# Mutations in a nanobody modelled against S-adenosylmethionine decarboxylase

The target was a bacterial S-adenosylmethionine decarboxylase proenzyme, the precursor of an enzyme of polyamine synthesis. The site comprised a helical face rich in acidic residues and the neighbouring strand.

Target sequence: MQALGRHLLVDLYGCNRERLDDPDYITAELQAAAQAAGTRVLGAAFHRFSPGGVTGVLIVQESHLAVHTWPERGYAALDLFTCGHQTDPWAAYQRLRCAFGATQDNVVEVSRGLGAGE

Starting nanobody (VHH) sequence: QVQLQESGGGLVQPGGSLRLSCAASGFTVSSYLMNWVRQAPEKGLEWVSAIYIKEGRTYYKDSVKGRFTVSRDNAKNTLYLQMNSLKPEDAAQYYCAKLGGDMYNTYAYRGQGTQVTVSS

This is the structural model for those sequences.
């Protein structure tokens, strides 16, 4: 049984708080993470909250990468979903963990669409 | 009002070079992540390169690393893309783009684009 996509649910702890509150930095590093995962960036939409925090999504060729940050806690939640044959969402995760300077993390991979593609 | 105007495209042989320019008005290019995106026929927009506001950070899609260089001239409020060792797959309409502040769609602030054609 083959999945349609691979989805990483990521918690990043102890992150650089200034970076988590910088939508331009977050966008730039998500674009780079998409390259690391072997996919193409098609678009992005981001919103910065007051007094802090960013939520957003990067649209990629065959799925999306999403983020929600809590700079005041040094925490970021990531959704790294890729559907292409040659994509590797773990490469995106490794890039982003370093880009945000996480000191601890938790990652779960979920197979999406099992049984839908047969 | 945000305005972007791309220029510098043209016809070049494989292996050739072009320098694209993007003149900006209505905002300061050094205050935002500035992007180059491109669109080939029958394809969607594709992100190519970005320049961040601080620390000289530049970003490239893997297929152009080492061949393309993004830069800006803050005094002229202008973004550049130096494209070397051009390949047929680089042929596209090129746009410079700015993401909005809050609640804005991707690459929505871009100019009319400039055409890059690579032919043998």
């Amino acid at each position: 049984m083959q999945a349609l996509g691979r989805h990483l649910l990521v918690d990043l702890y102890g992150c650089n708080r200034e970076r988590l509150d910088d939508p331009d930095y977050i966008t730039a590093e998500l674009q780079a993470a998409a390259q690391a995962a072997g996919t193409r960036v098609l678009g992005a939409a981001f919103h910065r909250f007051s007094p802090g925090g960013v939520t957003g999504v990067l649209i990629v060729q065959e799925s999306h990468l999403a983020v929600h940050t809590w700079p005041e806690r040094g925490y970021a939640a990531l959704d790294l979903f890729t559907c292409g044959h040659q994509t590797d969402p773990w490469a995106a995760y490794q890039r982003l963990r370093c880009a945000f300077g996480a000191t601890q993390d938790n990652v779960v991979e979920v197979s999406r669409g099992l049984g839908a593609g047969e | 009002q945000v305005q972007l105007q791309e220029s510098g495209g043209g016809l070049v042989q494989p292996g050739g070079s072009l320098r694209l320019s993007c003149a900006a008005s209505g905002f300061t290019v050094s205050s935002y992540l500035m992007n180059w995106v491109r669109q080939a026929p029958e394809k969607g927009l594709e992100w190519v390169s970005a320049i961040y506001i601080k620390e000289g950070r530049t970003y490239y899609k893997d297929s152009v690393k080492g061949r393309f260089t993004v830069s800006r001239d803050n005094a002229k409020n202008t973004l550049y893309l130096q494209m070397n060792s051009l390949k047929p797959e680089d042929a596209a309409q090129y746009y410079c783009a700015k993401l909005g502040g809050d609640m804005y769609n991707t690459y929505a602030y871009r100019g009319q684009g400039t055409q890059v054609t690579v032919s043998s």

Residues were numbered sequentially along each chain, not by an antibody scheme. All structures and binding effects came from computation rather than experiment.

## Mutant 1: Y59S

Following Y59S, predicted binding was greatly reduced relative to the starting design. In CDR2, Y59 had rested against target A28 and E29 and hydrogen-bonded to E29. Serine is probably too short for either role, and the mutant could not be placed reliably on the target.

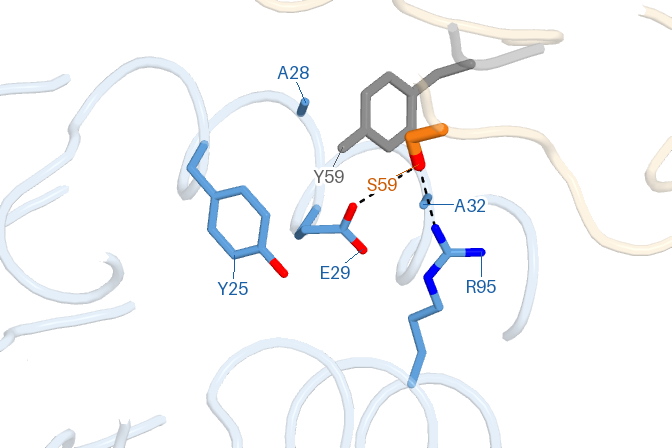
Y59S, with the old side chain gray, the new one orange, and target Y25, A28, E29, A32 and R95 blue. Only one of the repeated predictions is pictured each time, with dashes for its possible hydrogen bonds; a bond that most other predictions lack is treated as absent in the text.

## Mutant 2: Y107F

Predicted affinity after Y107F decreased sharply against the running best. In CDR3, Y107 had lain along target V41, L42 and G43 and hydrogen-bonded to target Q31. The mutant gave no dependable complex. Since phenylalanine lacks only the hydroxyl, the bond to Q31 appeared important.

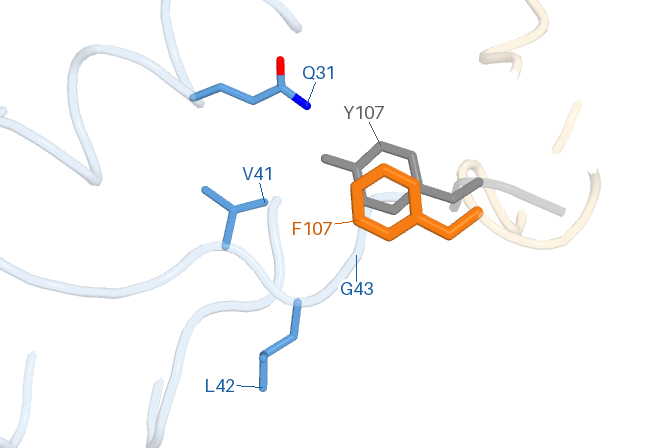
Y107F with target Q31, V41, L42 and G43.

## Mutant 3: Y52H

When Y52H was made, modelled binding went down steeply. Y52 in CDR2 had hydrogen-bonded to target D22 and contacted D22, D24 and Y25. Histidine's smaller ring may not span this patch, although the mutant's placement was too uncertain to tell.

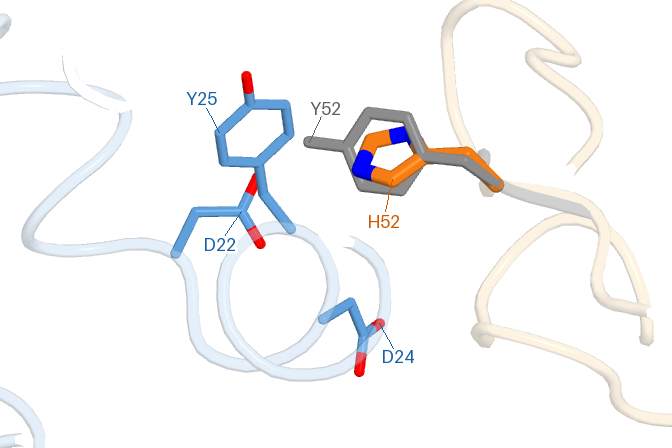
Y52H with target D22, D24 and Y25.

## Mutant 4: Y32H

Following Y32H, predicted binding was enhanced. Both side chains at this CDR1 position only grazed target D24, so local contacts did not explain the gain. Elsewhere, binder T106 acquired a hydrogen bond to the backbone of target A44. Y32H was carried forward.

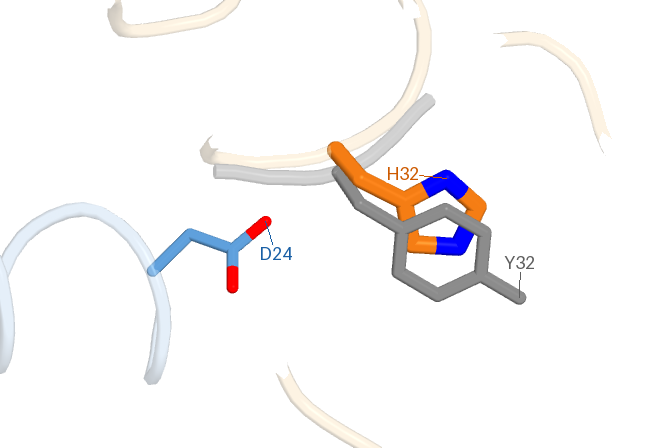
Y32H with target D24.

## Mutant 5: Y52E, Y104F and Y107W

Computed affinity after Y52E, Y104F and Y107W fell far below that of the running best, and no reliable complex emerged. Binder Y52 and Y107 had hydrogen-bonded to target D22 and Q31, respectively, whereas Y104 in CDR3 only skimmed target A44 and A45. Glutamate may have been repelled by the acidic patch, and tryptophan lacks tyrosine's hydroxyl, but the effects were not separable.

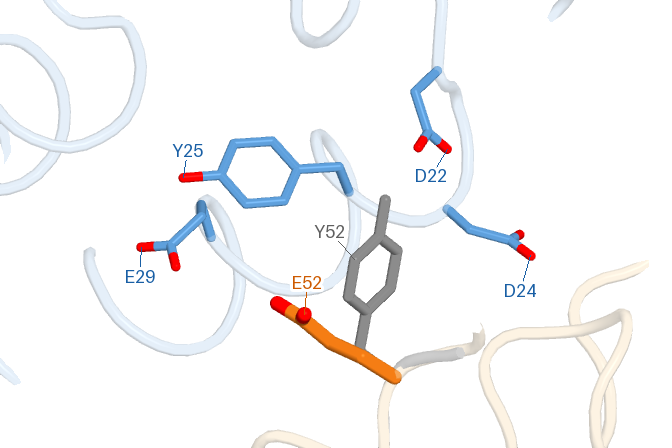
Y52E laid onto the earlier design's pose, with target D22, D24, Y25 and E29.

## Mutant 6: G101Y

With G101Y in this binder, predicted binding went down. The CDR3 glycine had made no lasting contact. Tyrosine hydrogen-bonded to the backbone of target P23 and D24 and to the D24 and T27 side chains, and pressed against P23, D24 and F46.

However, binder L33 lost contact with target T27, binder L99 lost target D24, and framework W47 lost its backbone hydrogen bond with target V41. Accommodating the ring apparently cost more than it returned, and the mutant was set aside.

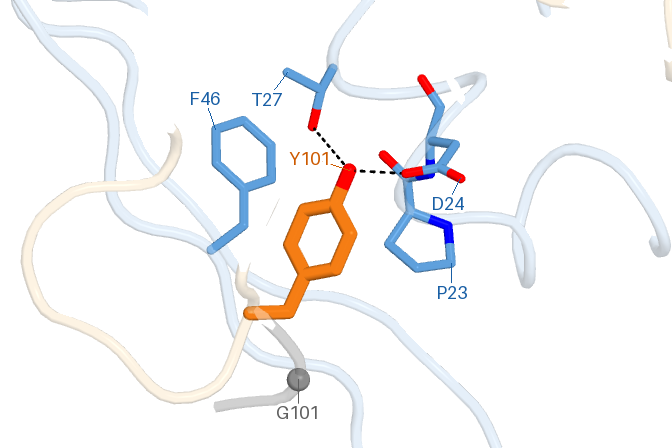
G101Y with target P23, D24, T27 and F46.

## Mutant 7: L99T

Following L99T, predicted binding was essentially unaltered. The CDR3 leucine had leaned on target D24 and T27, while threonine hydrogen-bonded to D24. The polar bond seemed to offset the lost packing, and the running best remained mutant 4.

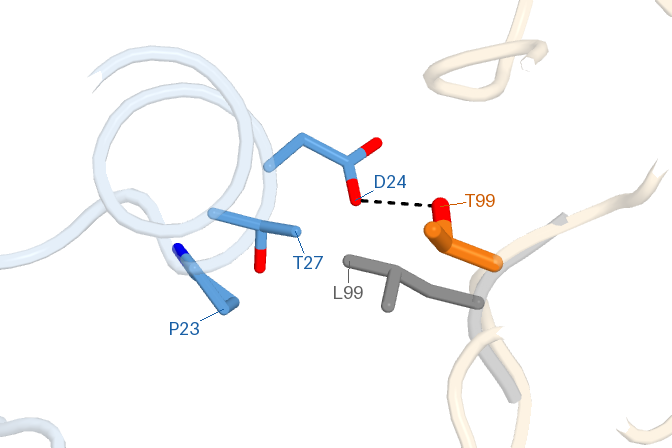
L99T with target P23, D24 and T27.

## Mutant 8: I53K, L99T and M103T

Modelled affinity after I53K, L99T and M103T increased over the running best. In CDR2, I53 had made no consistent contact, but K53 formed salt bridges with target D22 and D24. Binder T99 again bonded to D24, and CDR3 position 103 remained marginal, near target F46.

Elsewhere, binder E46 lost its packing with target R40, and binder T106 lost its added bond to target A44. Binder K61 neared the like-charged R40, and binder R57 exchanged proximity to target R19 for R95. Charge pairing by K53 was a plausible source of the gain, but was not isolated. All three mutations were carried forward.

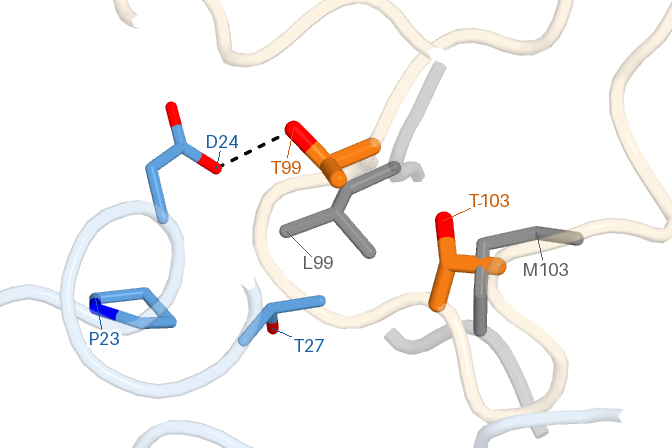
L99T and M103T with target P23, D24 and T27.

## Mutant 9: Y59F

When Y59F was made, computed binding dropped steeply. Tyrosine had covered target A28, E29 and A32 and hydrogen-bonded to E29, whereas phenylalanine touched only A28. The hydroxyl therefore seemed both to supply a bond and to hold the ring against the helix.

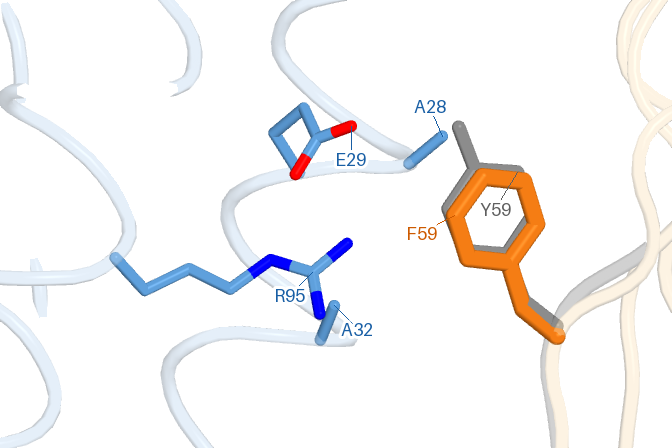
Y59F with target A28, E29, A32 and R95.

## Mutant 10: Y59I

Following Y59I, predicted binding was greatly reduced, with no trustworthy bound arrangement. Isoleucine offers neither a flat ring to cover target A28 and A32 nor a donor for E29. Together with the serine and phenylalanine mutants, this suggested a need for a hydroxyl at tyrosine's reach.

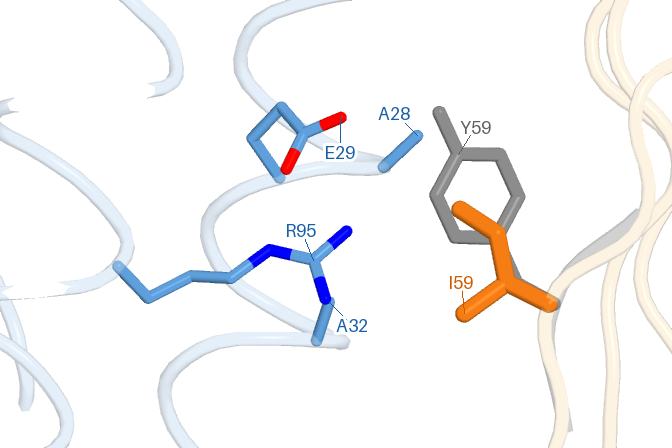
Y59I with target A28, E29, A32 and R95.

## Mutant 11: L33I

Expected affinity after L33I decreased sharply relative to the running best. L33 in CDR1 had nestled against target D24, T27 and A28, with a backbone hydrogen bond to D24. The mutant could not be positioned with confidence. Isoleucine matches leucine in size but branches nearer the backbone, so shape probably mattered here.

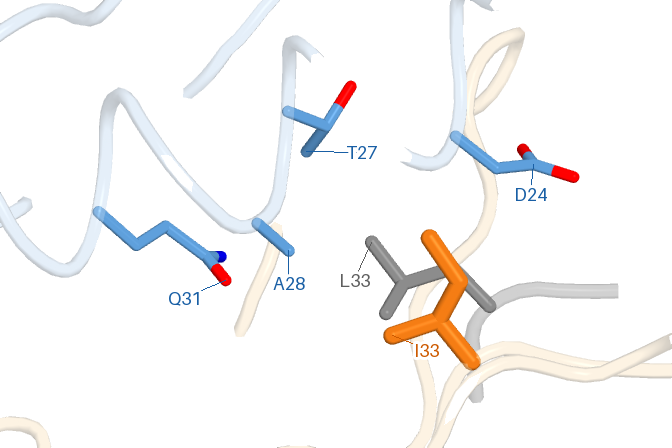
L33I with target D24, T27, A28 and Q31.

## Mutant 12: Y107L

With Y107L in the binder, modelled binding went far down. Leucine kept neither the hydrogen bond to target Q31 nor the packing along V41, L42 and G43. Framework D62 also lost its backbone bond to target Q35. Binder K61 no longer lay near target R40, but any relief of repulsion was apparently insufficient.

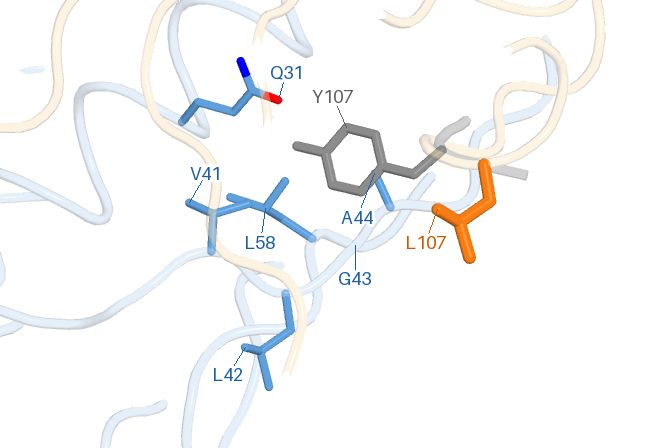
Y107L with target Q31, V41, L42, G43, A44 and L58.

## Mutant 13: L33R, Y52V and Y59W

Following L33R, Y52V and Y59W, predicted binding was severely reduced, and the complex was poorly defined. The mutations put a long, charged side chain where leucine had fitted against the target helix, and removed the hydroxyls that bonded to target D22 and E29. Any of these could have contributed.

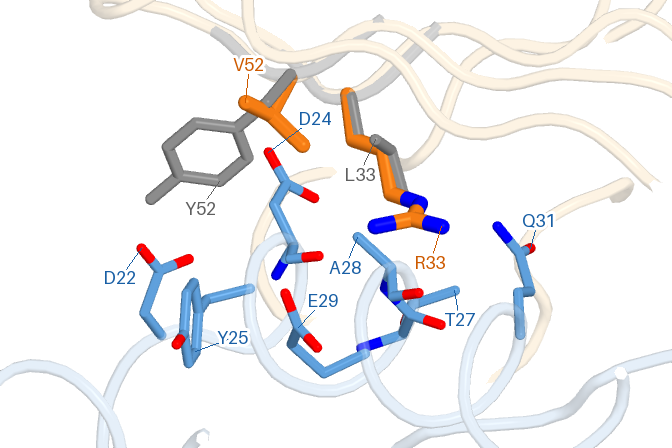
L33R and Y52V laid onto the earlier design's pose, with target D22, D24, Y25, T27 and A28.

## Mutant 14: L33Y

Computed affinity after L33Y fell far below that of the running best, and no credible binding geometry was obtained. The aromatic ring was probably too bulky for the space leucine had occupied against target D24, T27 and A28, consistent with a close steric fit.

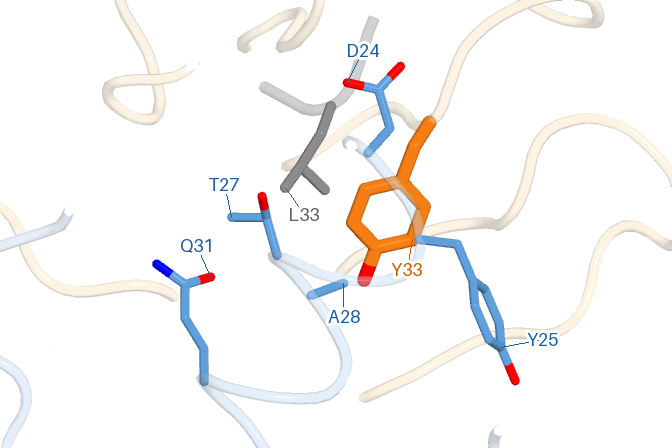
L33Y with target D24, Y25, T27, A28 and Q31.

## Mutant 15: G101Y

When G101Y was made on mutant 8, predicted binding went up. Glycine had merely brushed target R48, while tyrosine made the same contacts with target P23, D24, T27 and F46 as in mutant 6. Binder T106 gained hydrogen bonds to the backbone of target A44 and F46, although binder Y107 lost contact with target V41 and L42.

The losses seen in mutant 6 did not recur. The smaller T99 may have left room for the ring, but the binder also differed at positions 53 and 103. G101Y was carried forward.

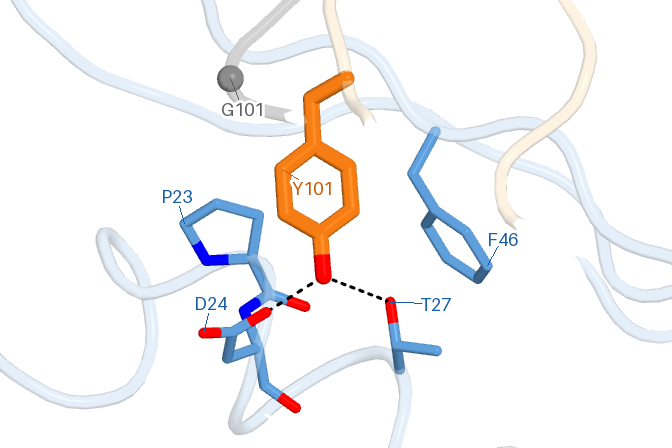
G101Y with target P23, D24, T27 and F46.

## Mutant 16: N35T, K53N and Y104M

Following N35T, K53N and Y104M, modelled binding was greatly reduced. The CDR1 mutation N35T removed a hydrogen bond to target Q31, and K53N removed the salt bridges to target D22 and D24. Binder position 104 stayed peripheral. New contacts, from binder W47 to Q31 and binder Y52 to D22, did not compensate. The lost polar interactions were the likely cause, in unknown shares.

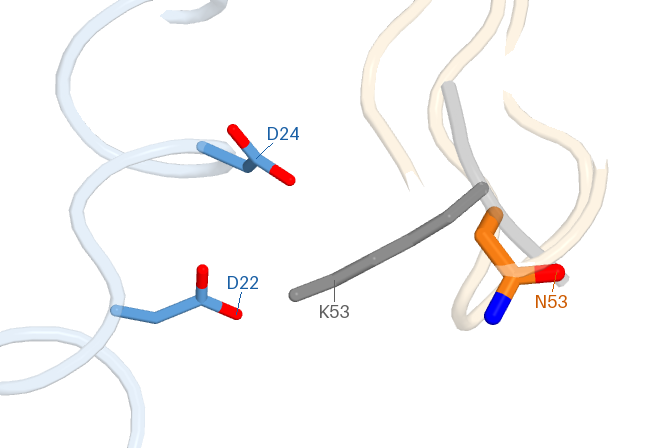
K53N with target D22 and D24.

## Mutant 17: L33K, R57N and T106I

Predicted affinity after L33K, R57N and T106I decreased sharply from the running best, leaving no reliable complex. Lysine replaced the leucine fitted against target D24, T27 and A28. Asparagine could not keep the salt bridge from CDR2 residue R57 to target E29, and isoleucine lacked the T106 hydroxyl for bonding to the backbone of target A44 and F46. The loss could not be assigned to one mutation.

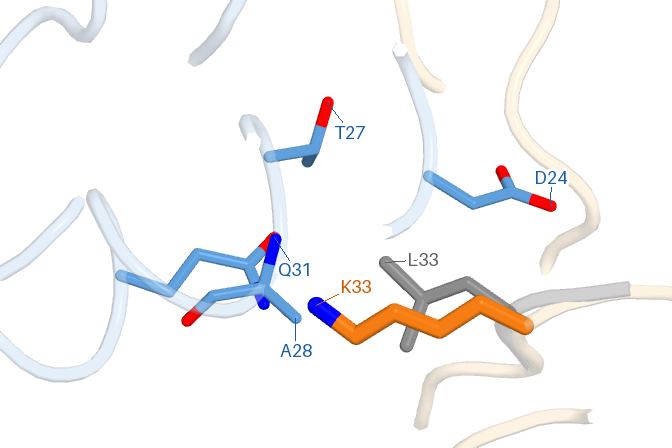
L33K laid onto the earlier design's pose, with target D24, T27, A28 and Q31.

## Y32H, I53K, L99T, G101Y and M103T combined

Mutant 15 ranked highest overall, with a confidently modelled interface and far better predicted binding than the starting design.

Final sequence: QVQLQESGGGLVQPGGSLRLSCAASGFTVSSHLMNWVRQAPEKGLEWVSAIYKKEGRTYYKDSVKGRFTVSRDNAKNTLYLQMNSLKPEDAAQYYCAKTGYDTYNTYAYRGQGTQVTVSS

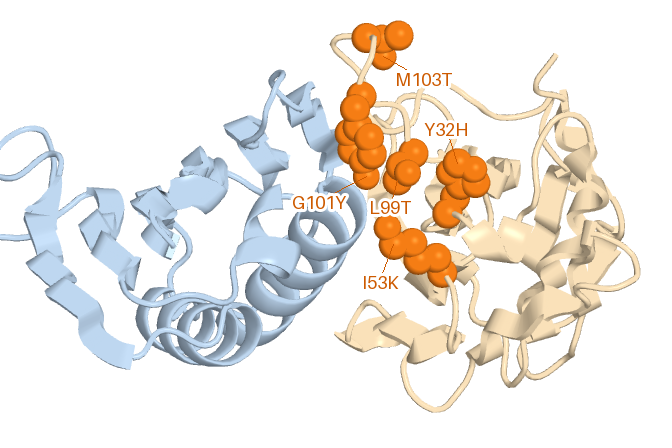
The final complex, with the target pale blue, the binder pale orange and side chains differing from the start as orange spheres.

Along the target helix, the predictions favored leucine at binder position 33 and tyrosines at 52, 59 and 107, which hydrogen-bonded to target D22, E29 and Q31, respectively. Around the target's acidic D22 and D24, they favored positive charge and hydrogen-bond donors, supplied together by binder K53, T99 and Y101. The best design also retained N35, R57 and T106 against target Q31, E29 and the strand backbone, although none was tested alone.

The predictions disfavored removing the hydroxyl at binder position 59 or 107, shrinking the ring at 52, and placing a beta-branched or aromatic residue at 33. They also disfavored adding Y101 while the binder still carried I53, L99 and M103: that ring was favored only where the neighbouring contacts with the helix survived.